Interviewer: The target is the PTS system cellobiose-specific IIB component: MKILVICGAGASSTFVAQRLRRAAEAAGLDWDTAAGTVQSVTESSADLILVGPHLKERAVDLREVLPMPIVVLPDDIFDDRDGRRTLALSRAVLADPRTTSEGRS

The starting design is a 73-residue minibinder: SMYERRLRARLRAVEKMFIDYAMANFGDKLSESTIKRLAKDFTKEMGDDAFDLSDAEIQEWIQDYIKDYIASQ

In silico complex, binder last:
């Protein structure tokens, strides 16, 4: 399971990816998480892409050209210091990948 | 507690790693006061992960953090 995190603001992708990895390990999941950019996601394979709240419009564009689920993280994701909210969002999407196609409000 | 003292000492070492790296490689792009603020933010966010990471891994996190900050400006 490979998960890419693209937050794009204040270098938060690194910490979100690592917090998710630790939460996944605590739940017994062998997830490979990494920080990335929009360009790196189009050049590599990932099973799930997590996108920062400031990149909602970019997530719409990415869903049009990429086959994997793409999740927009909530505005307060940086308060999720143990990664448990990010883990819950990721597991919900992986259980029902159709939910990522509903990125419009 | 002894754990808390050890953690603080390790985070001070990480903070120094951050500042030294940023001053050497991004001093033209970031002010010293900004670098010191980012170093404190970084160490606060890292917390006790610093015990589980090698210096090489922490250096990678530092580099990624600074590059992401600059890219987001």
């Amino acid at each position: 399971m490979k998960i890419l995190v693209i937050c794009g603001a204040g270098a938060s992708s690194t910490f979100v990816a690592q917090r998710l990895r630790r939460a996944a390990e605590a739940a017994g999941l062998d997830w490979d998480t990494a920080a990335g950019t929009v360009q790196s996601v189009t050049e590599s394979s990932a099973d799930l892409i997590l996108v920062g709240p400031h990149l909602k419009e970019r997530a719409v564009d990415l869903r049009e050209v990429l086959p994997m689920p793409i999740v927009v993280l909530p505005d307060d994701i940086f308060d999720d210091r143990d990664g448990r909210r990010t883990l819950a969002l990721s597991r919900a999407v992986l259980a029902d990948p159709r939910t990522t196609s509903e990125g419009r409000s | 507690s002894m754990y808390e003292r050890r953690l603080r000492a390790r985070l001070r070492a990480v903070e120094k790693m951050f500042i030294d790296y940023a001053m050497a490689n991004f001093g033209d792009k970031l002010s010293e006061s900004t670098i010191k603020r980012l170093a404190k933010d970084f160490t606060k966010e890292m917390g006790d992960d610093a015990f589980d990471l090698s210096d090489a891994e922490i250096q990678e996190w530092i580099q990624d953090y600074i590059k992401d900050y600059i890219a987001s400006q």

Where do they meet?

Designer: The site is a helical stretch of the target from A11 to R22, with A35, G36, T37 and the loop residue R81 nearby. Binder residues F42, E45, M46, W61 and Y65 gather around target F15. The binder's E45 forms salt bridges with target R19 and R81, and its D49 and D52 pair with target R22. Every structure and change in binding here is predicted, not measured.

Interviewer: Each variant is made from the best design so far, the incumbent, and compared with it. What would you expect from E45W+M46W?

Designer: Weaker predicted binding. Both positions on binder helix 2 lie against target F15 in the incumbent, and the variant cannot be placed reliably. Two tryptophans may crowd that ring, and neither can replace the glutamate's salt bridges.

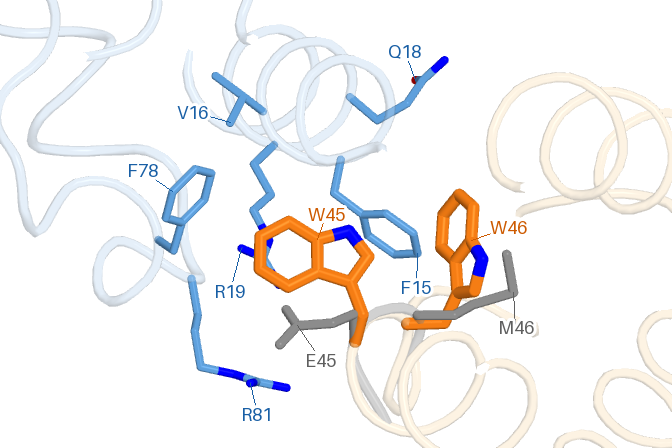
E45W+M46W is overlaid on the incumbent's pose near target F15, R19 and R81, with old side chains gray, new ones orange and target residues blue. Each close-up shows one of several predicted models, with close polar atoms joined by dashes; the text counts only contacts that most of the models share.

Interviewer: Is binding impaired by S72Q?

Designer: No, it's predicted to improve, and this variant becomes the incumbent. On binder helix 4, serine only grazes target G8, A9 and G10, whereas the longer glutamine rests against G8. Elsewhere, binder D49 and D52 lose their salt bridges to target R22, and binder L53 settles against it. Binder D49 now pairs with target R81, and binder E60 with target R21, so the gain may reflect this wider adjustment.

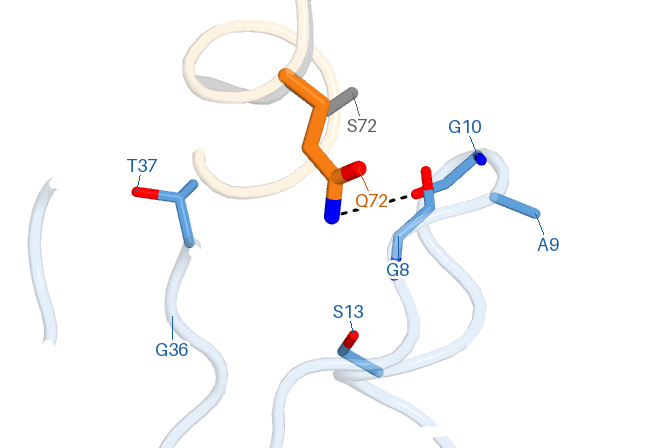
S72Q is shown near target G8, A9 and G10, with the old binder overlaid on the new pose.

Interviewer: Does F42W+Y65G raise, lower or preserve binding?

Designer: It lowers predicted binding sharply. Binder F42 touches target F15, while Y65 on helix 4 covers target A11, T14 and F15. The variant has no dependable pose. Glycine removes a ring and tends to loosen helices, and tryptophan may be too large at 42; either could be responsible.

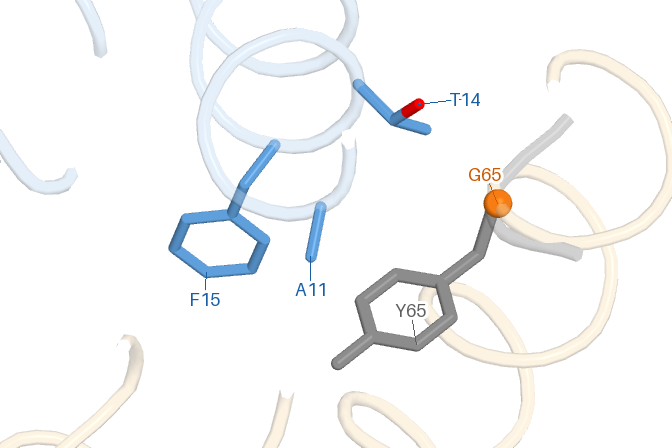
Y65G is shown with target A11, T14 and F15.

Interviewer: Is binding preserved in the D52E+D64T variant?

Designer: No, it's predicted to fall. Binder position 52, on helix 3, only skims target R22 with either acid. On helix 4, T64 trades the aspartate's hydrogen bond to target Q18 for contact with target T14, and binder W61 also loses its hydrogen bond to Q18. These contacts don't establish which mutation costs more.

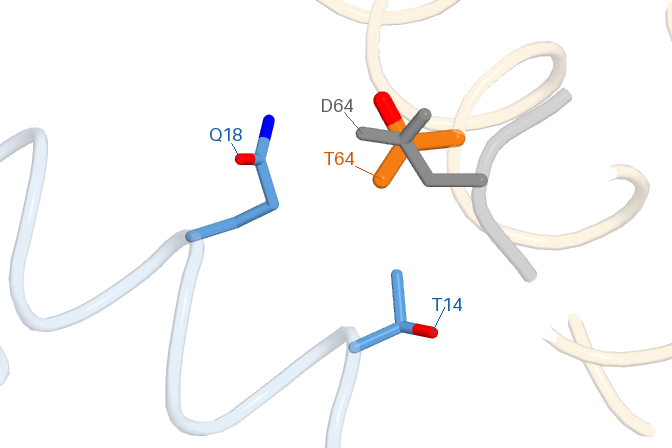
D64T is shown with target T14 and Q18.

Interviewer: What would you expect from W61Y+D68Q?

Designer: Expect much weaker binding. On binder helix 4, W61 spans target F15, Q18 and R22 and hydrogen-bonds to Q18, while D68 rests on target A35. The variant's placement is uncertain. Tyrosine may cover less of the target helix than tryptophan does, although its effect isn't separated from that of D68Q.

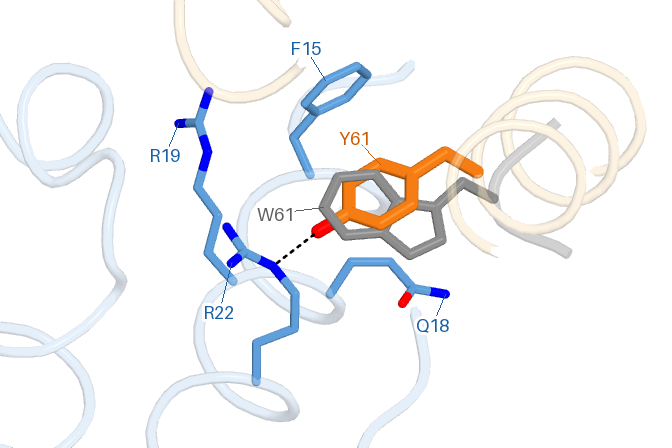
W61Y is shown with target F15, Q18, R19 and R22.

Interviewer: Is binding impaired by F42E+D52T?

Designer: Yes, severely in the prediction, and no convincing arrangement emerges. In the incumbent, binder F42 lies against target F15, while binder D52 hardly reaches target R22. Putting a charge into an aromatic contact seems the likelier problem, but that is an inference.

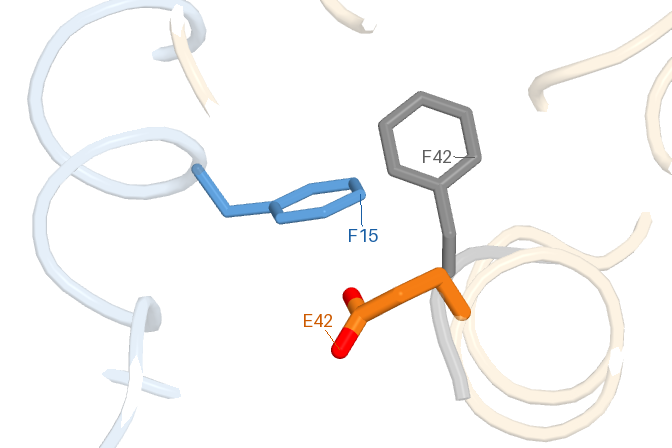
F42E is overlaid on the incumbent's pose beside target F15.

Interviewer: Does E45D+D64E raise, lower or preserve binding?

Designer: It lowers predicted binding. The shorter binder D45 touches target A11 and F15 and hydrogen-bonds to the A11 backbone, but gives up the salt bridges to target R19 and R81. Binder positions 64 and 61 both lose their hydrogen bonds to target Q18. Binder L53 and Y65 also slip off target R22 and F15, respectively, while binder Q72 gains contact with target T37.

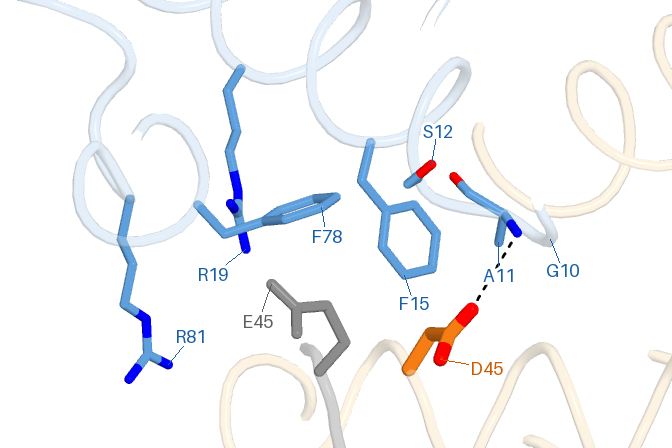
E45D is shown with target A11, F15, R19 and R81.

Interviewer: Is binding preserved in the E45M+L53Y variant?

Designer: No, it's predicted to drop steeply. Binder M45 fits against target S12, F15 and F78 but cannot form the glutamate's salt bridges. In the binder's loop, Y53 contacts target R22 as leucine does. Nonpolar contact may be a poor exchange for charge at 45, though the bulkier tyrosine could contribute too.

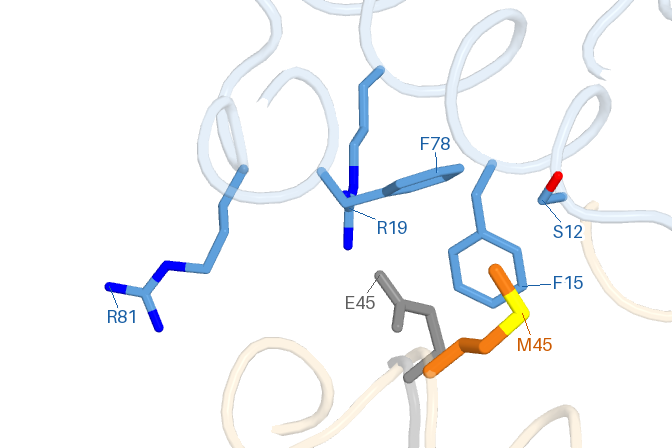
E45M is shown with target S12, F15, R19, F78 and R81.

Interviewer: What would you expect from E45D alone?

Designer: Expect weaker binding. Binder D45 again contacts target A11 and F15 and bonds to the A11 backbone, without pairing with target R19 or R81. The charge is unchanged and the side chain is one carbon shorter, which suggests that reach matters here.

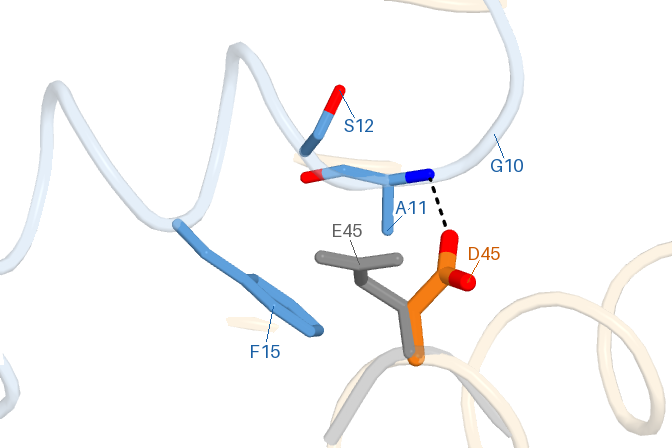
E45D is shown near target A11, S12 and F15, with the old binder overlaid on the new pose.

Interviewer: Is binding impaired by L53V?

Designer: Yes, it's predicted to weaken. Leucine in the binder's loop lies against target R22, which valine scarcely reaches, and the salt bridge from binder E60 to target R21 disappears. Arginine has a long hydrocarbon stem, and leucine probably covers it better.

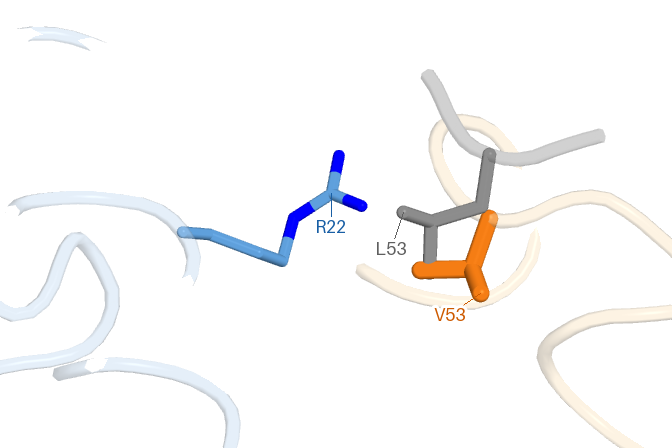
L53V is shown with target R22.

Interviewer: Does D68R+A71L raise, lower or preserve binding?

Designer: It greatly lowers predicted binding. On binder helix 4, D68 sits against target A35 and A71 just brushes target T37. Both replacements are larger, and one reverses a charge. Crowding is plausible, but the variant has no trustworthy pose to show it.

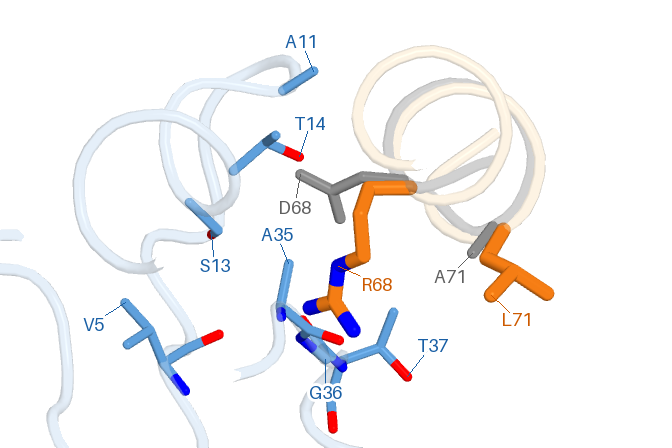
D68R+A71L is overlaid on the incumbent's pose near target A35, G36 and T37.

Interviewer: Is binding preserved in the D49E+D68H variant?

Designer: Preserved and greatly improved, by prediction, so both mutations enter the incumbent. On binder helix 3, D49 pairs with target R81; the longer E49 bridges to target R19 while resting against R81. Binder H68 keeps the contact with target A35 and adds T14.

The neighbors adjust as well. Binder E45 gives up its bridge to target R19 and touches A11, binder D52 pairs with target R81, and binder E60 meets target Q18. Binder Y65 leaves target T14 and F15. Both the acid's extra reach and the histidine's flat ring could help, and neither is isolated.

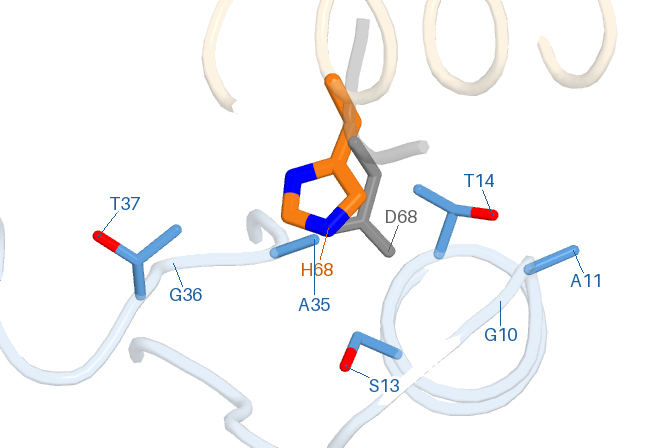
D68H is shown with target T14, A35, G36 and T37.

Interviewer: What would you expect from D64A+Q72S?

Designer: Expect stronger binding, and both mutations carry forward. Binder A64 nestles against target Q18 in place of the aspartate's hydrogen bond. Binder Q72 is by now only marginally in contact, as is the serine that returns there. Binder E57 gains packing against target R22, while three contacts go: binder E60 against target Q18, binder W61's hydrogen bond to Q18, and binder H68 against target T14. Alanine's small size and preference for helices may help, but the contacts alone don't explain the gain.

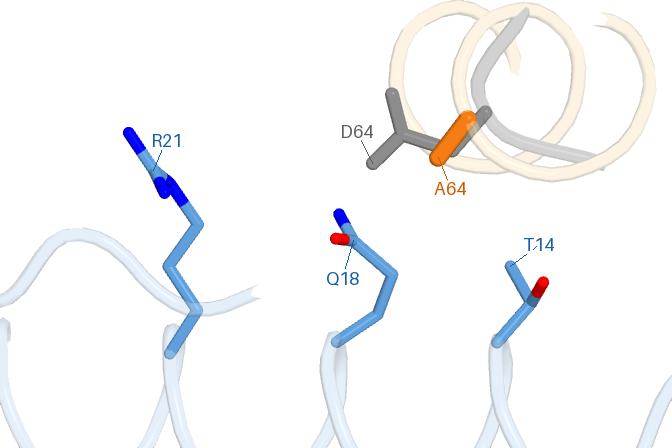
D64A is shown with target T14, Q18 and R21.

Interviewer: Is binding impaired by D48H+E49D?

Designer: Yes, in the prediction. On binder helix 3, D48 forms a salt bridge with target R81, whereas histidine finds no lasting partner. Binder D49 pairs with both target R19 and R81, and binder Y65 regains target T14, but binder E57 loses its packing against target R22. Removing the acid at 48 may outweigh the gains.

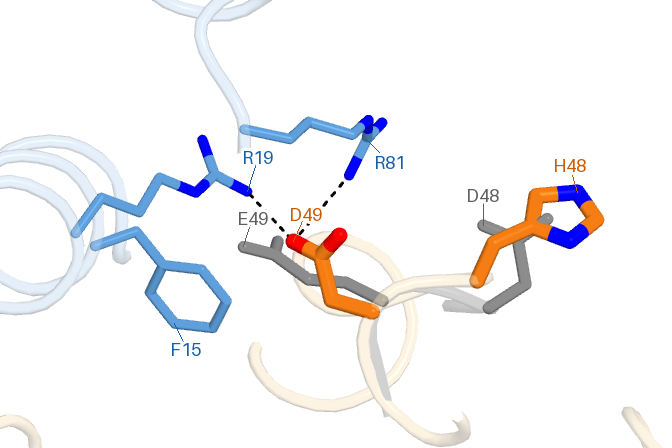
D48H+E49D is shown with target F15, R19 and R81.

Interviewer: Does D48L+E49D raise, lower or preserve binding?

Designer: It lowers computed binding. Binder L48 only grazes target R81, without the aspartate's salt bridge. Binder D49 keeps the bridge to target R19 but no longer lies against R81. Although binder Y65 again picks up target T14, the looser hold on R81 probably costs more.

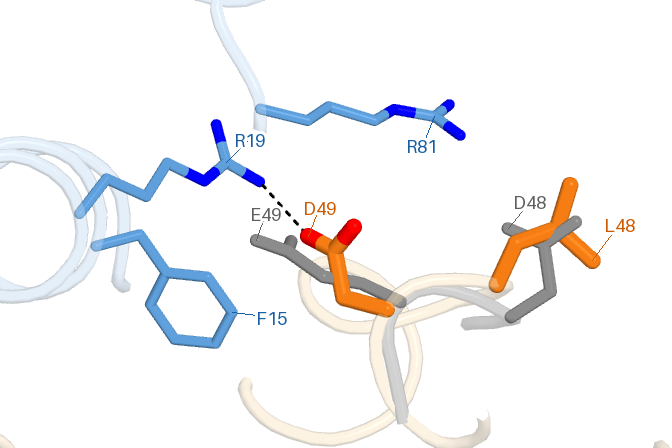
D48L+E49D is shown with target F15, R19 and R81.

Interviewer: Is binding preserved in the E45G+D48E variant?

Designer: No, it's predicted to be reduced. In this incumbent, binder E45 hydrogen-bonds to the backbone of target A11 and S12 and lies against A11 and F15. Glycine retains only a faint touch on F15 and may destabilize helix 2. Binder E48 keeps its charge but exchanges the salt bridge with target R81 for a backbone hydrogen bond. Either change could matter.

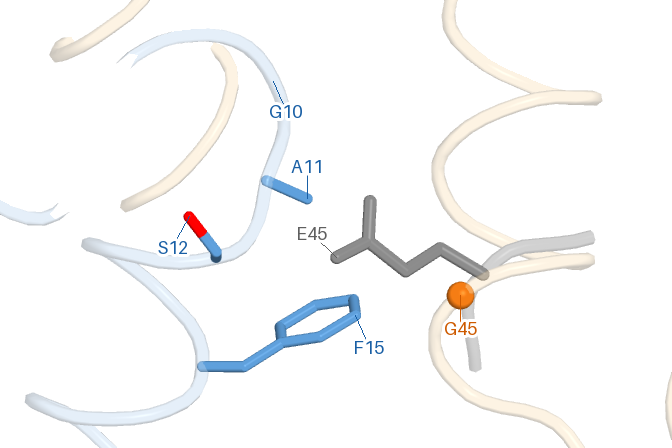
E45G is shown with target G10, A11, S12 and F15.

Interviewer: What would you expect from F42D+W61N?

Designer: Expect far weaker binding. Binder F42 and W61 both contact target F15, and W61 extends across target Q18 and R19. Replacing both rings with small polar groups probably strips away much of that packing, though the variant cannot be positioned with confidence.

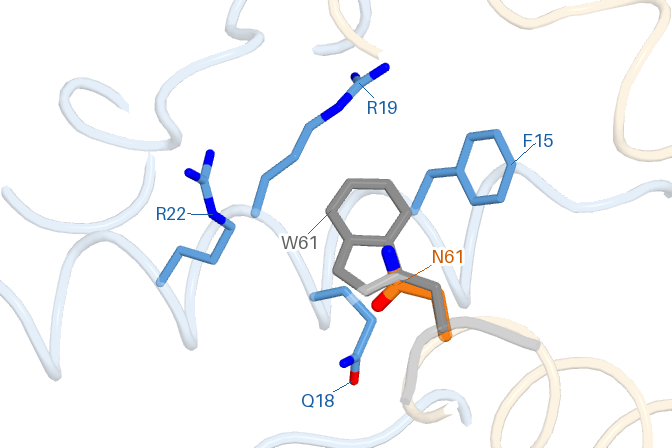
W61N is overlaid on the incumbent's pose near target F15, Q18, R19 and R22.

Interviewer: Is binding impaired by E45I+W61A?

Designer: Yes, the predicted loss is large, and the bound arrangement is unresolved. Isoleucine's side chain cannot make binder E45's hydrogen bonds to the backbone of target A11 and S12. Nor can alanine match binder W61's coverage of target F15, Q18 and R19. Both losses plausibly contribute.

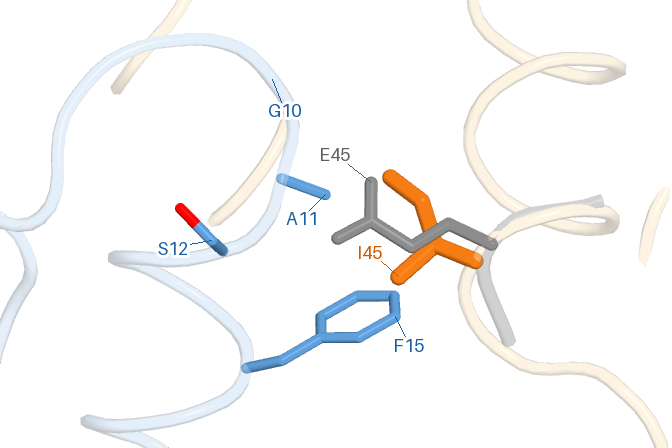
E45I is overlaid on the incumbent's pose near target A11, S12 and F15.

Interviewer: Does D48Y raise, lower or preserve binding?

Designer: It lowers predicted binding by a wide margin. The salt bridge to target R81 goes, tyrosine makes no stable contact in return, and binder E49 also comes away from R81. As a single mutation, this is the clearest support for aspartate at 48, although added bulk may matter alongside lost charge.

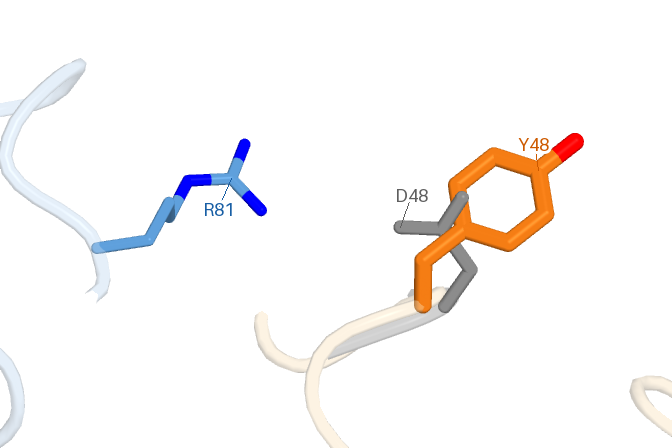
D48Y is shown with target R81.

Interviewer: Which design ranks highest overall?

Designer: The incumbent from D64A+Q72S, which differs from the start by D49E+D64A+D68H because position 72 is serine again. It is predicted to bind far better than the start, with a confidently modelled interface.

Its sequence is: SMYERRLRARLRAVEKMFIDYAMANFGDKLSESTIKRLAKDFTKEMGDEAFDLSDAEIQEWIQAYIKHYIASQ

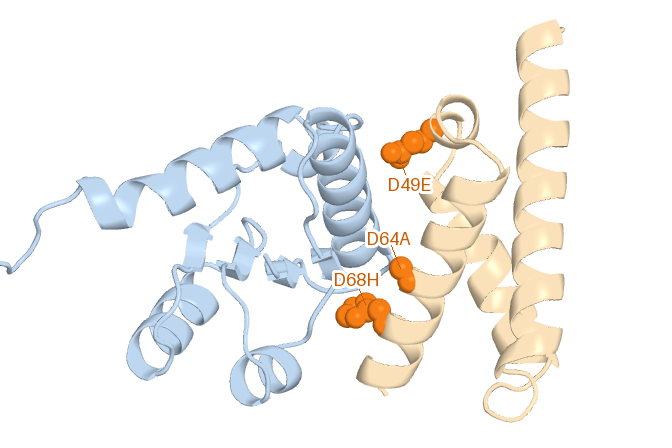
The final complex has the target in pale blue and the binder in pale orange, with the side chains of D49E+D64A+D68H as orange spheres.

Interviewer: What does this target want from a binder?

Designer: The predictions favor a nonpolar cluster around target F15, made of binder F42, M46 and W61, with binder Y65 against target A11. Every variant that alters one of those four fares worse, though each carries two mutations. Beside them, position 45 favors glutamate, which can lie along target F15 and hydrogen-bond to the backbone of A11 and S12.

Around that center, they favor acids facing the target's arginines: binder D48 for R81, E49 for R19 and E57 for R22. Target R22 also has a backbone hydrogen bond with binder D52 and contact with binder position 53, where leucine does better than valine. On helix 4, the favored design places a small alanine at 64 against target Q18 and a histidine at 68 against target A35 and G36, though neither mutation is assessed alone.

The predictions argue against replacing the central rings with small or charged residues, shortening the side chains at 45 and 53, or removing the acids at 45 and 48. They also disfavor adding bulk at 45 and 46 together, or pairing arginine at 68 with leucine at 71.